Antibody mutations against a muconolactone isomerase domain

The surface this antibody covers runs from the end of a helix, through a short loop, into a strand, and takes in parts of a second strand and another helix. It mixes small nonpolar side chains with charged ones and exposed backbone. The target is a bacterial protein containing a muconolactone isomerase domain. All structures and binding outcomes here are computed, not measured.

Target sequence: MALFFVRATVTPPAGMPARTLYEIWDREAQAALKAMEAGVIKGLWKVAGQRVVIGILDLPDGDAIDQAIASLPIMQEMGPSVSWEVLPVRPYENFAADLRKAVSGS

Starting antibody Fv: VH: EVQLEESGPELVKPGASVKISCKASGYDFTKYYINWLRQKPGQGLEWIGWVNTFLTRLNEKFKDKATLTADTSSSIVYMHLSSLTSDDNAVYFCTRVDLGEESDYWGEGTLLTVSS VL: DILMTQTPLSLPVSLGDQASISCRSSQSLLNLNGKNALEWYLQKPGQSPTLLIYKASNRLSGVPDRFSGSGSGTDFTLKISRVEAEDLGVYYCFQRFSSRQTFGAGTKLEVK

Predicted structure:
Amino acid sequence: MALFFVRATVTPPAGMPARTLYEIWDREAQAALKAMEAGVIKGLWKVAGQRVVIGILDLPDGDAIDQAIASLPIMQEMGPSVSWEVLPVRPYENFAADLRKAVSGS
Amino acid sequence: EVQLEESGPELVKPGASVKISCKASGYDFTKYYINWLRQKPGQGLEWIGWVNTFLTRLNEKFKDKATLTADTSSSIVYMHLSSLTSDDNAVYFCTRVDLGEESDYWGEGTLLTVSS
Amino acid sequence: DILMTQTPLSLPVSLGDQASISCRSSQSLLNLNGKNALEWYLQKPGQSPTLLIYKASNRLSGVPDRFSGSGSGTDFTLKISRVEAEDLGVYYCFQRFSSRQTFGAGTKLEVK
Repeated sequence: MALFFVRATVTPPAGMPARTLYEIWDREAQAALKAMEAGVIKGLWKVAGQRVVIGILDLPDGDAIDQAIASLPIMQEMGPSVSWEVLPVRPYENFAADLRKAVSGS
Repeated sequence: EVQLEESGPELVKPGASVKISCKASGYDFTKYYINWLRQKPGQGLEWIGWVNTFLTRLNEKFKDKATLTADTSSSIVYMHLSSLTSDDNAVYFCTRVDLGEESDYWGEGTLLTVSS
Repeated sequence: DILMTQTPLSLPVSLGDQASISCRSSQSLLNLNGKNALEWYLQKPGQSPTLLIYKASNRLSGVPDRFSGSGSGTDFTLKISRVEAEDLGVYYCFQRFSSRQTFGAGTKLEVK
């Protein structure tokens, strides 16, 4: 089990009607809510004022991350318009424990 | 109307394999995860795993026992169980939960009996 | 995997009594959006399980208000204010916080 920070940035193509974007993104939002119900998404936030979504995913590895992203409705319907940042992350408490051992151990 | 229709009872010999099916209807199959559970006689519920059209997850206990697949064109999920023993005697359920609609749907259960 | 511990495993009651069932998880079930990924199911004799409570405290539509769920993090409780005959069966807590989901062992609610 591993944690990943993700940021998806949606840049609709020029000329896409707002309603079309909303319909695609509604399908995407429903898929994201189901992934939360399945335990794949630990948290998900729409960045206010921007076409950006950030989240924390709990998946085994990068293969699973790529499979999850590829399965998203927004990627299937307007994939070239979505850019991703994906970062593996650790709980900060674990890092803090490592530091305590490093400074108190030999 | 959402329905999950499981395949009928199975009687198999030790060492054999079986494929249990769960046919989904009444909703967009591609939008949901289907869970598989089992319940041995007189015992509690045990989570086997879930599957959708792209992803699967299994209980580590079942990683060498079960394989979950989905056929989008027919809206059927399958659970393949291998190297069967009497320890696999159970009722196997498929289920789909939708917390947004505050609903749950269950198959009727598939009885698997492993005997010589 | 997240271990789910239910107590008691058997709960004999008289009809009309209040019943209380505990579920403890080995890890917090509180997601980063502030929701507990904890559910309660009832399996009546000879039937498939049915969902009663989701997100720790939300009753499913059609579930009587004598059922209430509470708790957060690792410690959760299902209460039945006045047990009726239709409430008898086995109650399971279930976590979907992890993508590897788990049930508690169950609590059998039965008449004394």

H: and L: mark the antibody's heavy and light chains, each numbered sequentially, and residues without a prefix belong to the target. Each round mutates the parent sequence, the best design so far, and is compared with it.

1. H:Y32 rests against K34, H:L55 against A68, H:G100 grazes E37, and L:F97 packs on K42 and hydrogen-bonds to it through its backbone. What follows from H:Y32->F/H:L55->T/H:G100->N/L:F97->L? Predicted affinity is far lower, and the parent stays. No reliable pose emerges, and the four mutations cannot be judged separately.

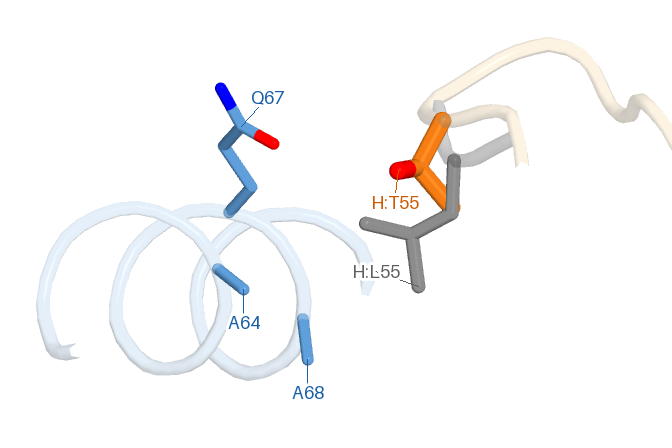
H:L55->T is overlaid on the parent's pose near A64, Q67 and A68, with old side chain gray, new orange and target blue. Dashes in these pictures mark polar contacts in a single prediction; the discussion ignores those that don't recur across predictions.

2. How does H:K31->L/H:W50->R/H:F54->M/L:N33->P fare? H:K31 brushes K34, H:W50 covers A38 and V40, H:F54 meets S71, and L:N33 lies against G43 and W45. H:W50 and L:N33 also hydrogen-bond to the backbone of A38 and L44, respectively. The variant has much lower predicted affinity and no dependable pose. Disrupting those two bonds could be responsible, though neither mutation is isolated.

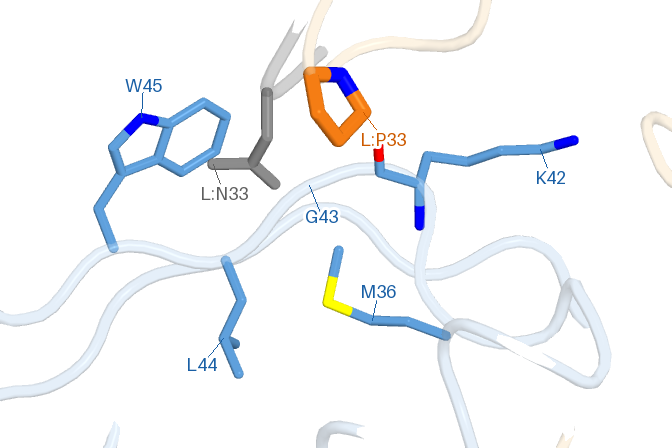
L:N33->P is overlaid on the parent's pose beside G43, L44 and W45.

3. L:R96 packs against E37 and hydrogen-bonds to its backbone. What does L:R96->E do? It lowers predicted affinity sharply, leaving the antibody without a convincing placement. A carboxylate cannot donate that bond and is probably repelled by E37.

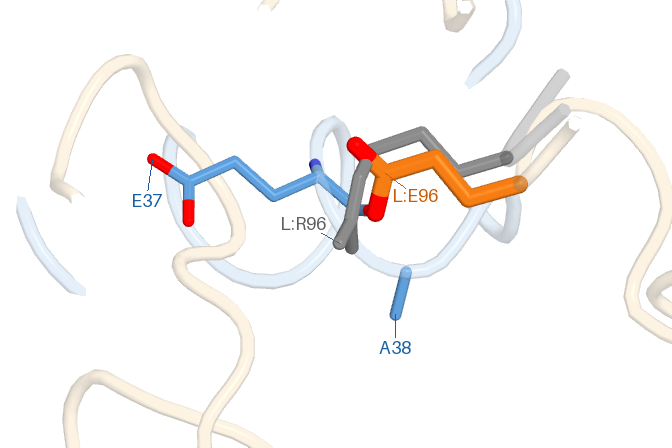
L:R96->E is overlaid on the parent's pose near E37 and A38.

4. L:S98 only skims A38, G39 and K42. What comes of L:S98->D? Predicted affinity is higher, and the mutation joins the parent sequence. The aspartate forms a salt bridge with K42, which seems to outweigh the like charge of nearby D58. Elsewhere, H:F54 gains Q67, while H:R57 loses its packing on P60 and L:F97 its packing on K42.

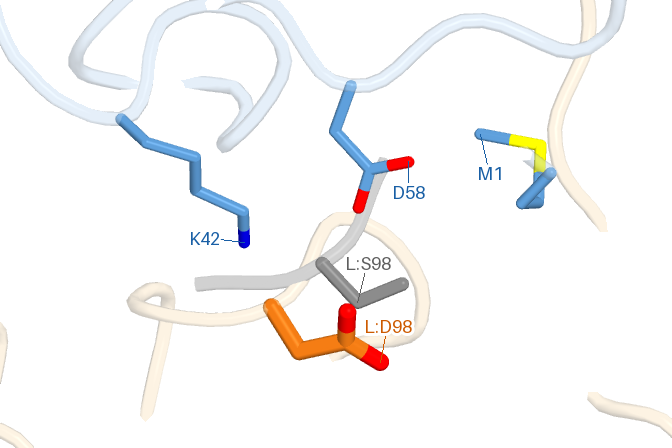
L:S98->D is shown with M1, K42 and D58.

5. How does L:R100->P affect things, given that the arginine has no steady target contact? The new design has higher predicted affinity and becomes the parent. Proline makes no lasting contact either, but H:R57 now hydrogen-bonds to the backbone of G39 and D58, and the H:G100 backbone bonds to E37. L:L32 and L:Q101 lose hydrogen bonds to K42 and A38, respectively, and H:R57 leaves M1. The effect looks indirect, perhaps a stiffer loop that reseats the antibody.

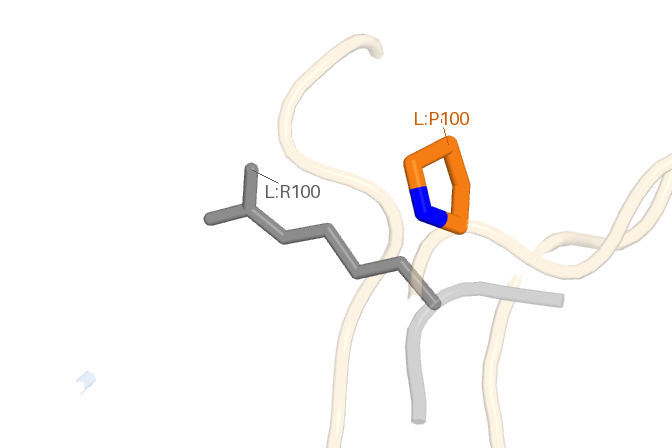
L:R100->P is shown with no target residue close enough to draw.

6. L:R96 still lies against E37 and bonds to its backbone. What about L:R96->Y? Predicted affinity comes out lower, so arginine stays. Tyrosine packs on E37 without the hydrogen bond, the H:G100 bond to E37 disappears, and H:D98 loses its salt bridge with K34. Positive charge beside E37 may help hold this region together.

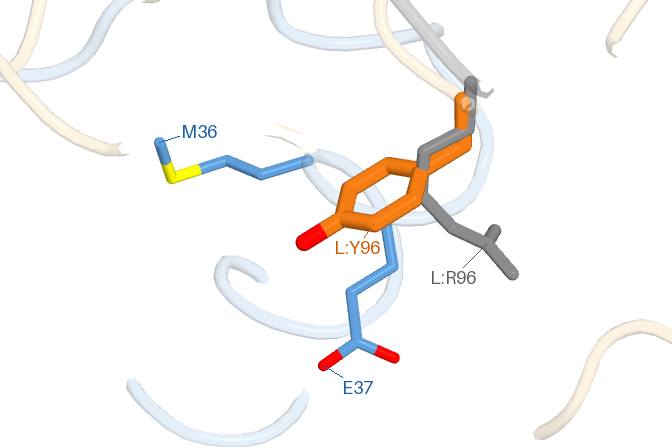
L:R96->Y is shown with M36 and E37.

7. L:N33 now sits against M36 and W45, still bonded to the L44 backbone. What is the effect of L:N33->F? Far lower predicted affinity results, with no trustworthy pose. Despite the nonpolar neighbors, this site probably needs a polar group for L44, which phenylalanine lacks.

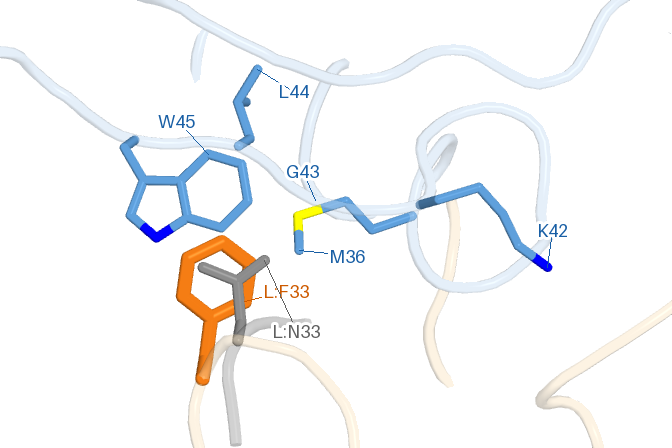
L:N33->F is overlaid on the parent's pose beside M36, L44 and W45.

8. H:L55 lightly touches L59, A64 and Q67, H:R57 bonds to the G39 and D58 backbone, and H:L99 and H:G100 bond to E37 through their own backbones. Where does H:L55->N/H:R57->Y/H:L99->G/H:G100->R lead? Predicted affinity is much lower, and the binding geometry is unresolved. Losing the arginine's bonds is one plausible cause among several.

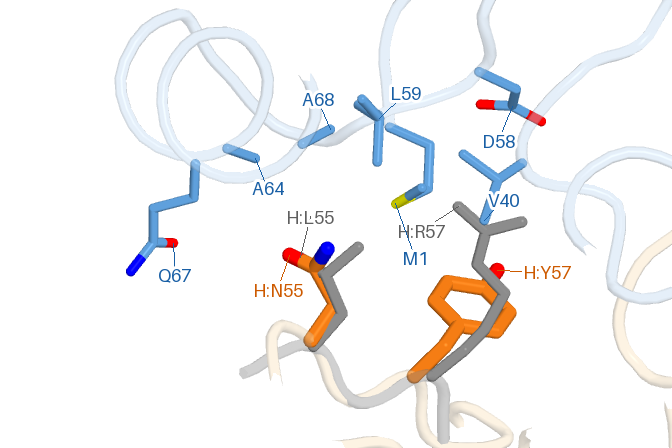
H:R57->Y/H:L55->N is overlaid on the parent's pose near V40, D58, L59 and A64.

9. H:F54 lies along Q67, A68 and S71. How does H:F54->W compare? Predicted affinity is about the same, and the parent is retained. Tryptophan keeps Q67 and A68 but loses S71, while L:N33 slips off M36. The larger ring apparently adds nothing on this helix face.

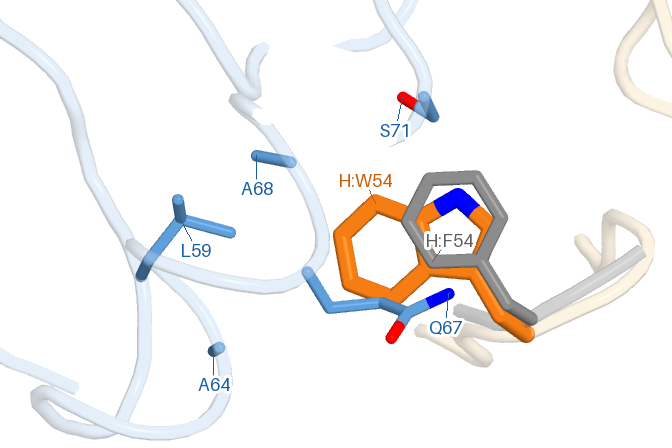
H:F54->W is shown with Q67, A68 and S71.

10. What happens with H:Y32->N, where the tyrosine leans on K34? Predicted affinity is essentially unchanged, so tyrosine remains. Asparagine hydrogen-bonds to K34 and H:K31 reaches P73, but the H:E101 salt bridge to K34 and the H:G100 bond to E37 vanish. Positive H:R96 also ends up near K34. Gains and losses seem to cancel.

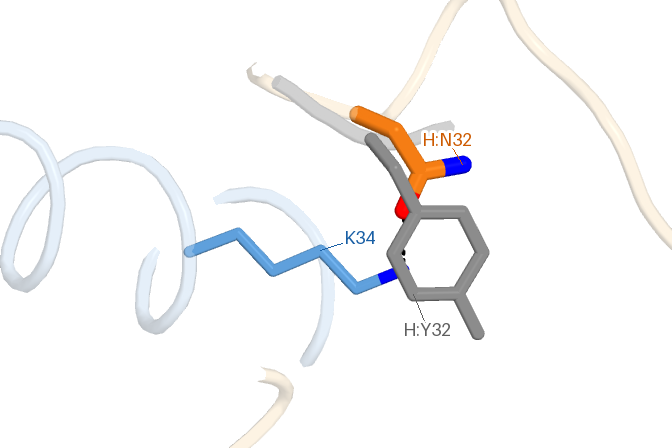
H:Y32->N is shown with K34.

11. H:R57 reaches the backbone of both G39 and D58. What does H:R57->S bring? Predicted affinity is far lower. Serine holds no steady contact, and new packing of H:L55 on A64 does not compensate. This single mutation suggests that arginine's reach and hydrogen-bond donors matter greatly.

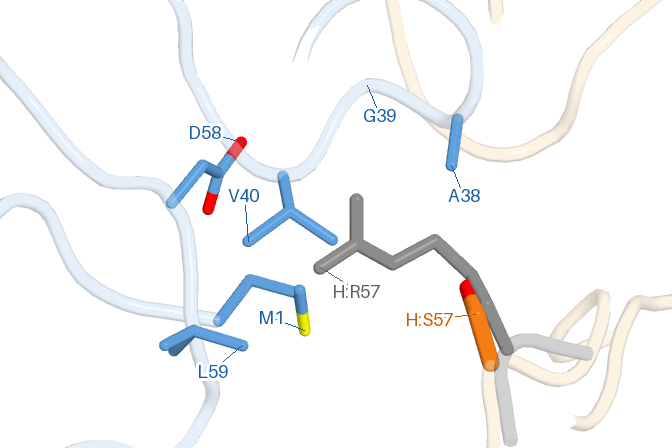
H:R57->S is shown with G39, V40 and D58.

12. H:R57 bonds to G39 and D58, H:G100 bonds to E37, L:L32 covers K42, G43 and W45, and L:Q101 grazes E37 and A38. How does H:R57->V/H:G100->Q/L:L32->R/L:Q101->D turn out? The set gives much lower predicted affinity and no credible pose. Round 11 suggests that removing H:R57 could suffice, although new like charges near K42 and E37 may contribute.

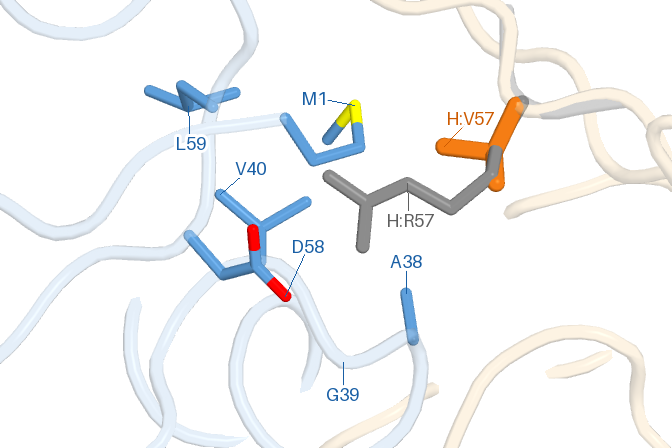
H:R57->V is overlaid on the parent's pose near G39, V40 and D58.

13. With H:Y32 still against K34, what does H:Y32->E yield? Predicted affinity holds roughly level, and the parent stands. Glutamate packs on K34 and forms a salt bridge, but H:E101 loses its own, so the lysine seems merely to swap partners. H:R96 again nears K34, and the H:G100 bond to E37 and L:N33 packing on M36 are lost.

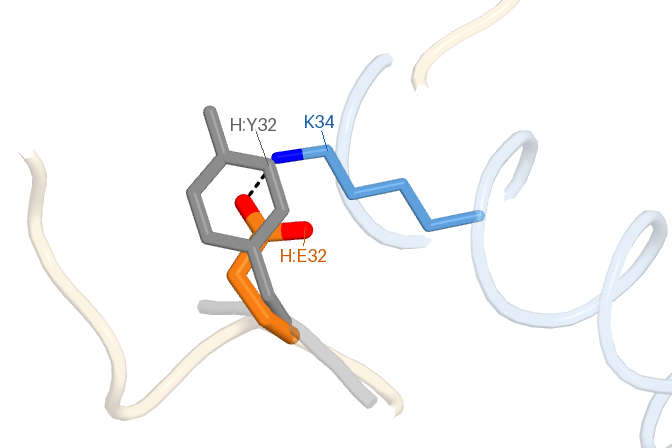
H:Y32->E is shown with K34.

14. H:K31 brushes K34, L:L32 and L:N33 cover the strand from K42 to W45, and L:D98 pairs with K42. What results from H:K31->R/L:L32->F/L:N33->T/L:D98->T? Predicted affinity ends up far lower, with the pose uncertain. Threonine cannot keep the K42 salt bridge, and the strand contacts may suffer too, but blame cannot be apportioned.

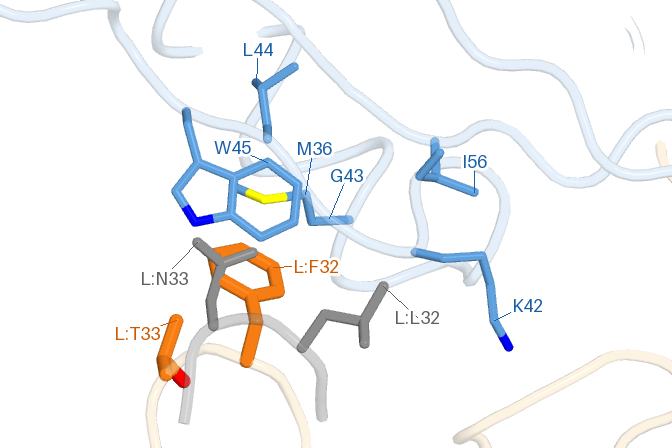
L:L32->F/L:N33->T is shown with K42, G43, L44 and W45.

15. H:Y33 packs on K34, A35 and A38, and H:F54 on Q67, A68 and S71, while L:N33 and L:R96 bond to the backbone of L44 and E37, respectively. How does H:Y33->F/H:F54->Y/L:N33->H/L:R96->K perform? Predicted affinity is higher, and all four are kept. H:F33 preserves the packing, H:Y54 retains A68 and S71, and L:K96 stays positive but only grazes E37. L:H33 keeps the L44 bond while packing on M36, G43, L44 and W45. Its polar ring may explain the gain, but no variant tests it alone.

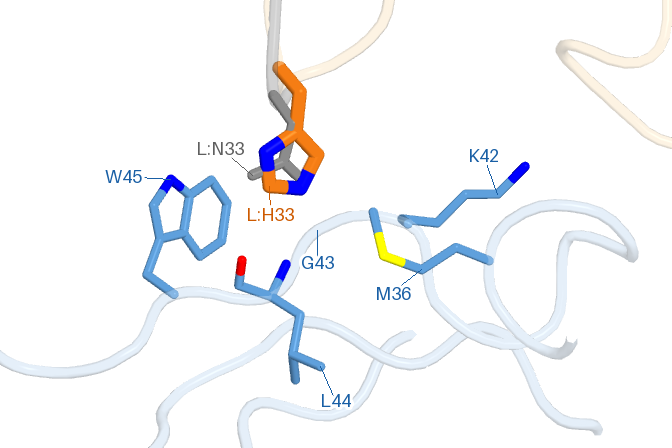
L:N33->H is shown with M36, G43, L44 and W45.

Round 15 gives the best design overall, carrying the mutations from rounds 4 and 5 as well. Its predicted affinity is far higher than at the start, and its interface is modelled with confidence.

Final antibody Fv: VH: EVQLEESGPELVKPGASVKISCKASGYDFTKYFINWLRQKPGQGLEWIGWVNTYLTRLNEKFKDKATLTADTSSSIVYMHLSSLTSDDNAVYFCTRVDLGEESDYWGEGTLLTVSS VL: DILMTQTPLSLPVSLGDQASISCRSSQSLLNLHGKNALEWYLQKPGQSPTLLIYKASNRLSGVPDRFSGSGSGTDFTLKISRVEAEDLGVYYCFQKFDSPQTFGAGTKLEVK

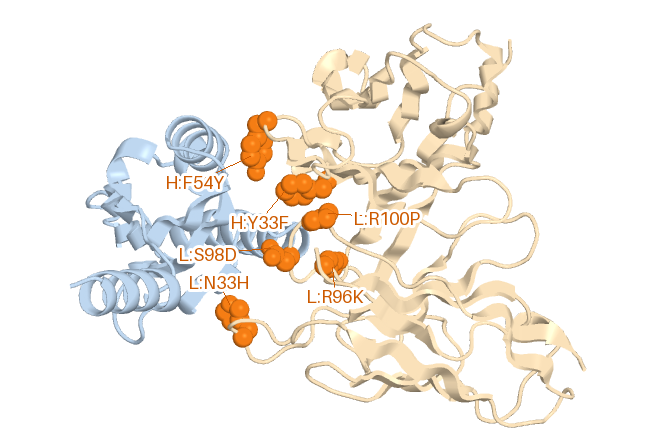
The final complex shows the target in pale blue, the antibody in pale orange and side chains changed from the start as orange spheres.

Against this target, the predictions favor side chains that pair with exposed backbone: arginine at H:57 for G39 and D58, and histidine or asparagine at L:33 for L44. They also favor aspartate at L:98 for K42, a positive residue at L:96 near E37, and proline at L:100, away from direct contact. Aromatics at H:33, H:50 and H:54 cover the small residues A35, A38, V40 and A68, and L:L32 rests on W45. H:D98 and H:E101 pair with K34, while the H:L99 and H:G100 backbones hold E37, though none of these is mutated alone. H:32 and H:54 tolerate some variety. The predictions argue against a short side chain at H:57, phenylalanine at L:33, and tyrosine or especially glutamate at L:96.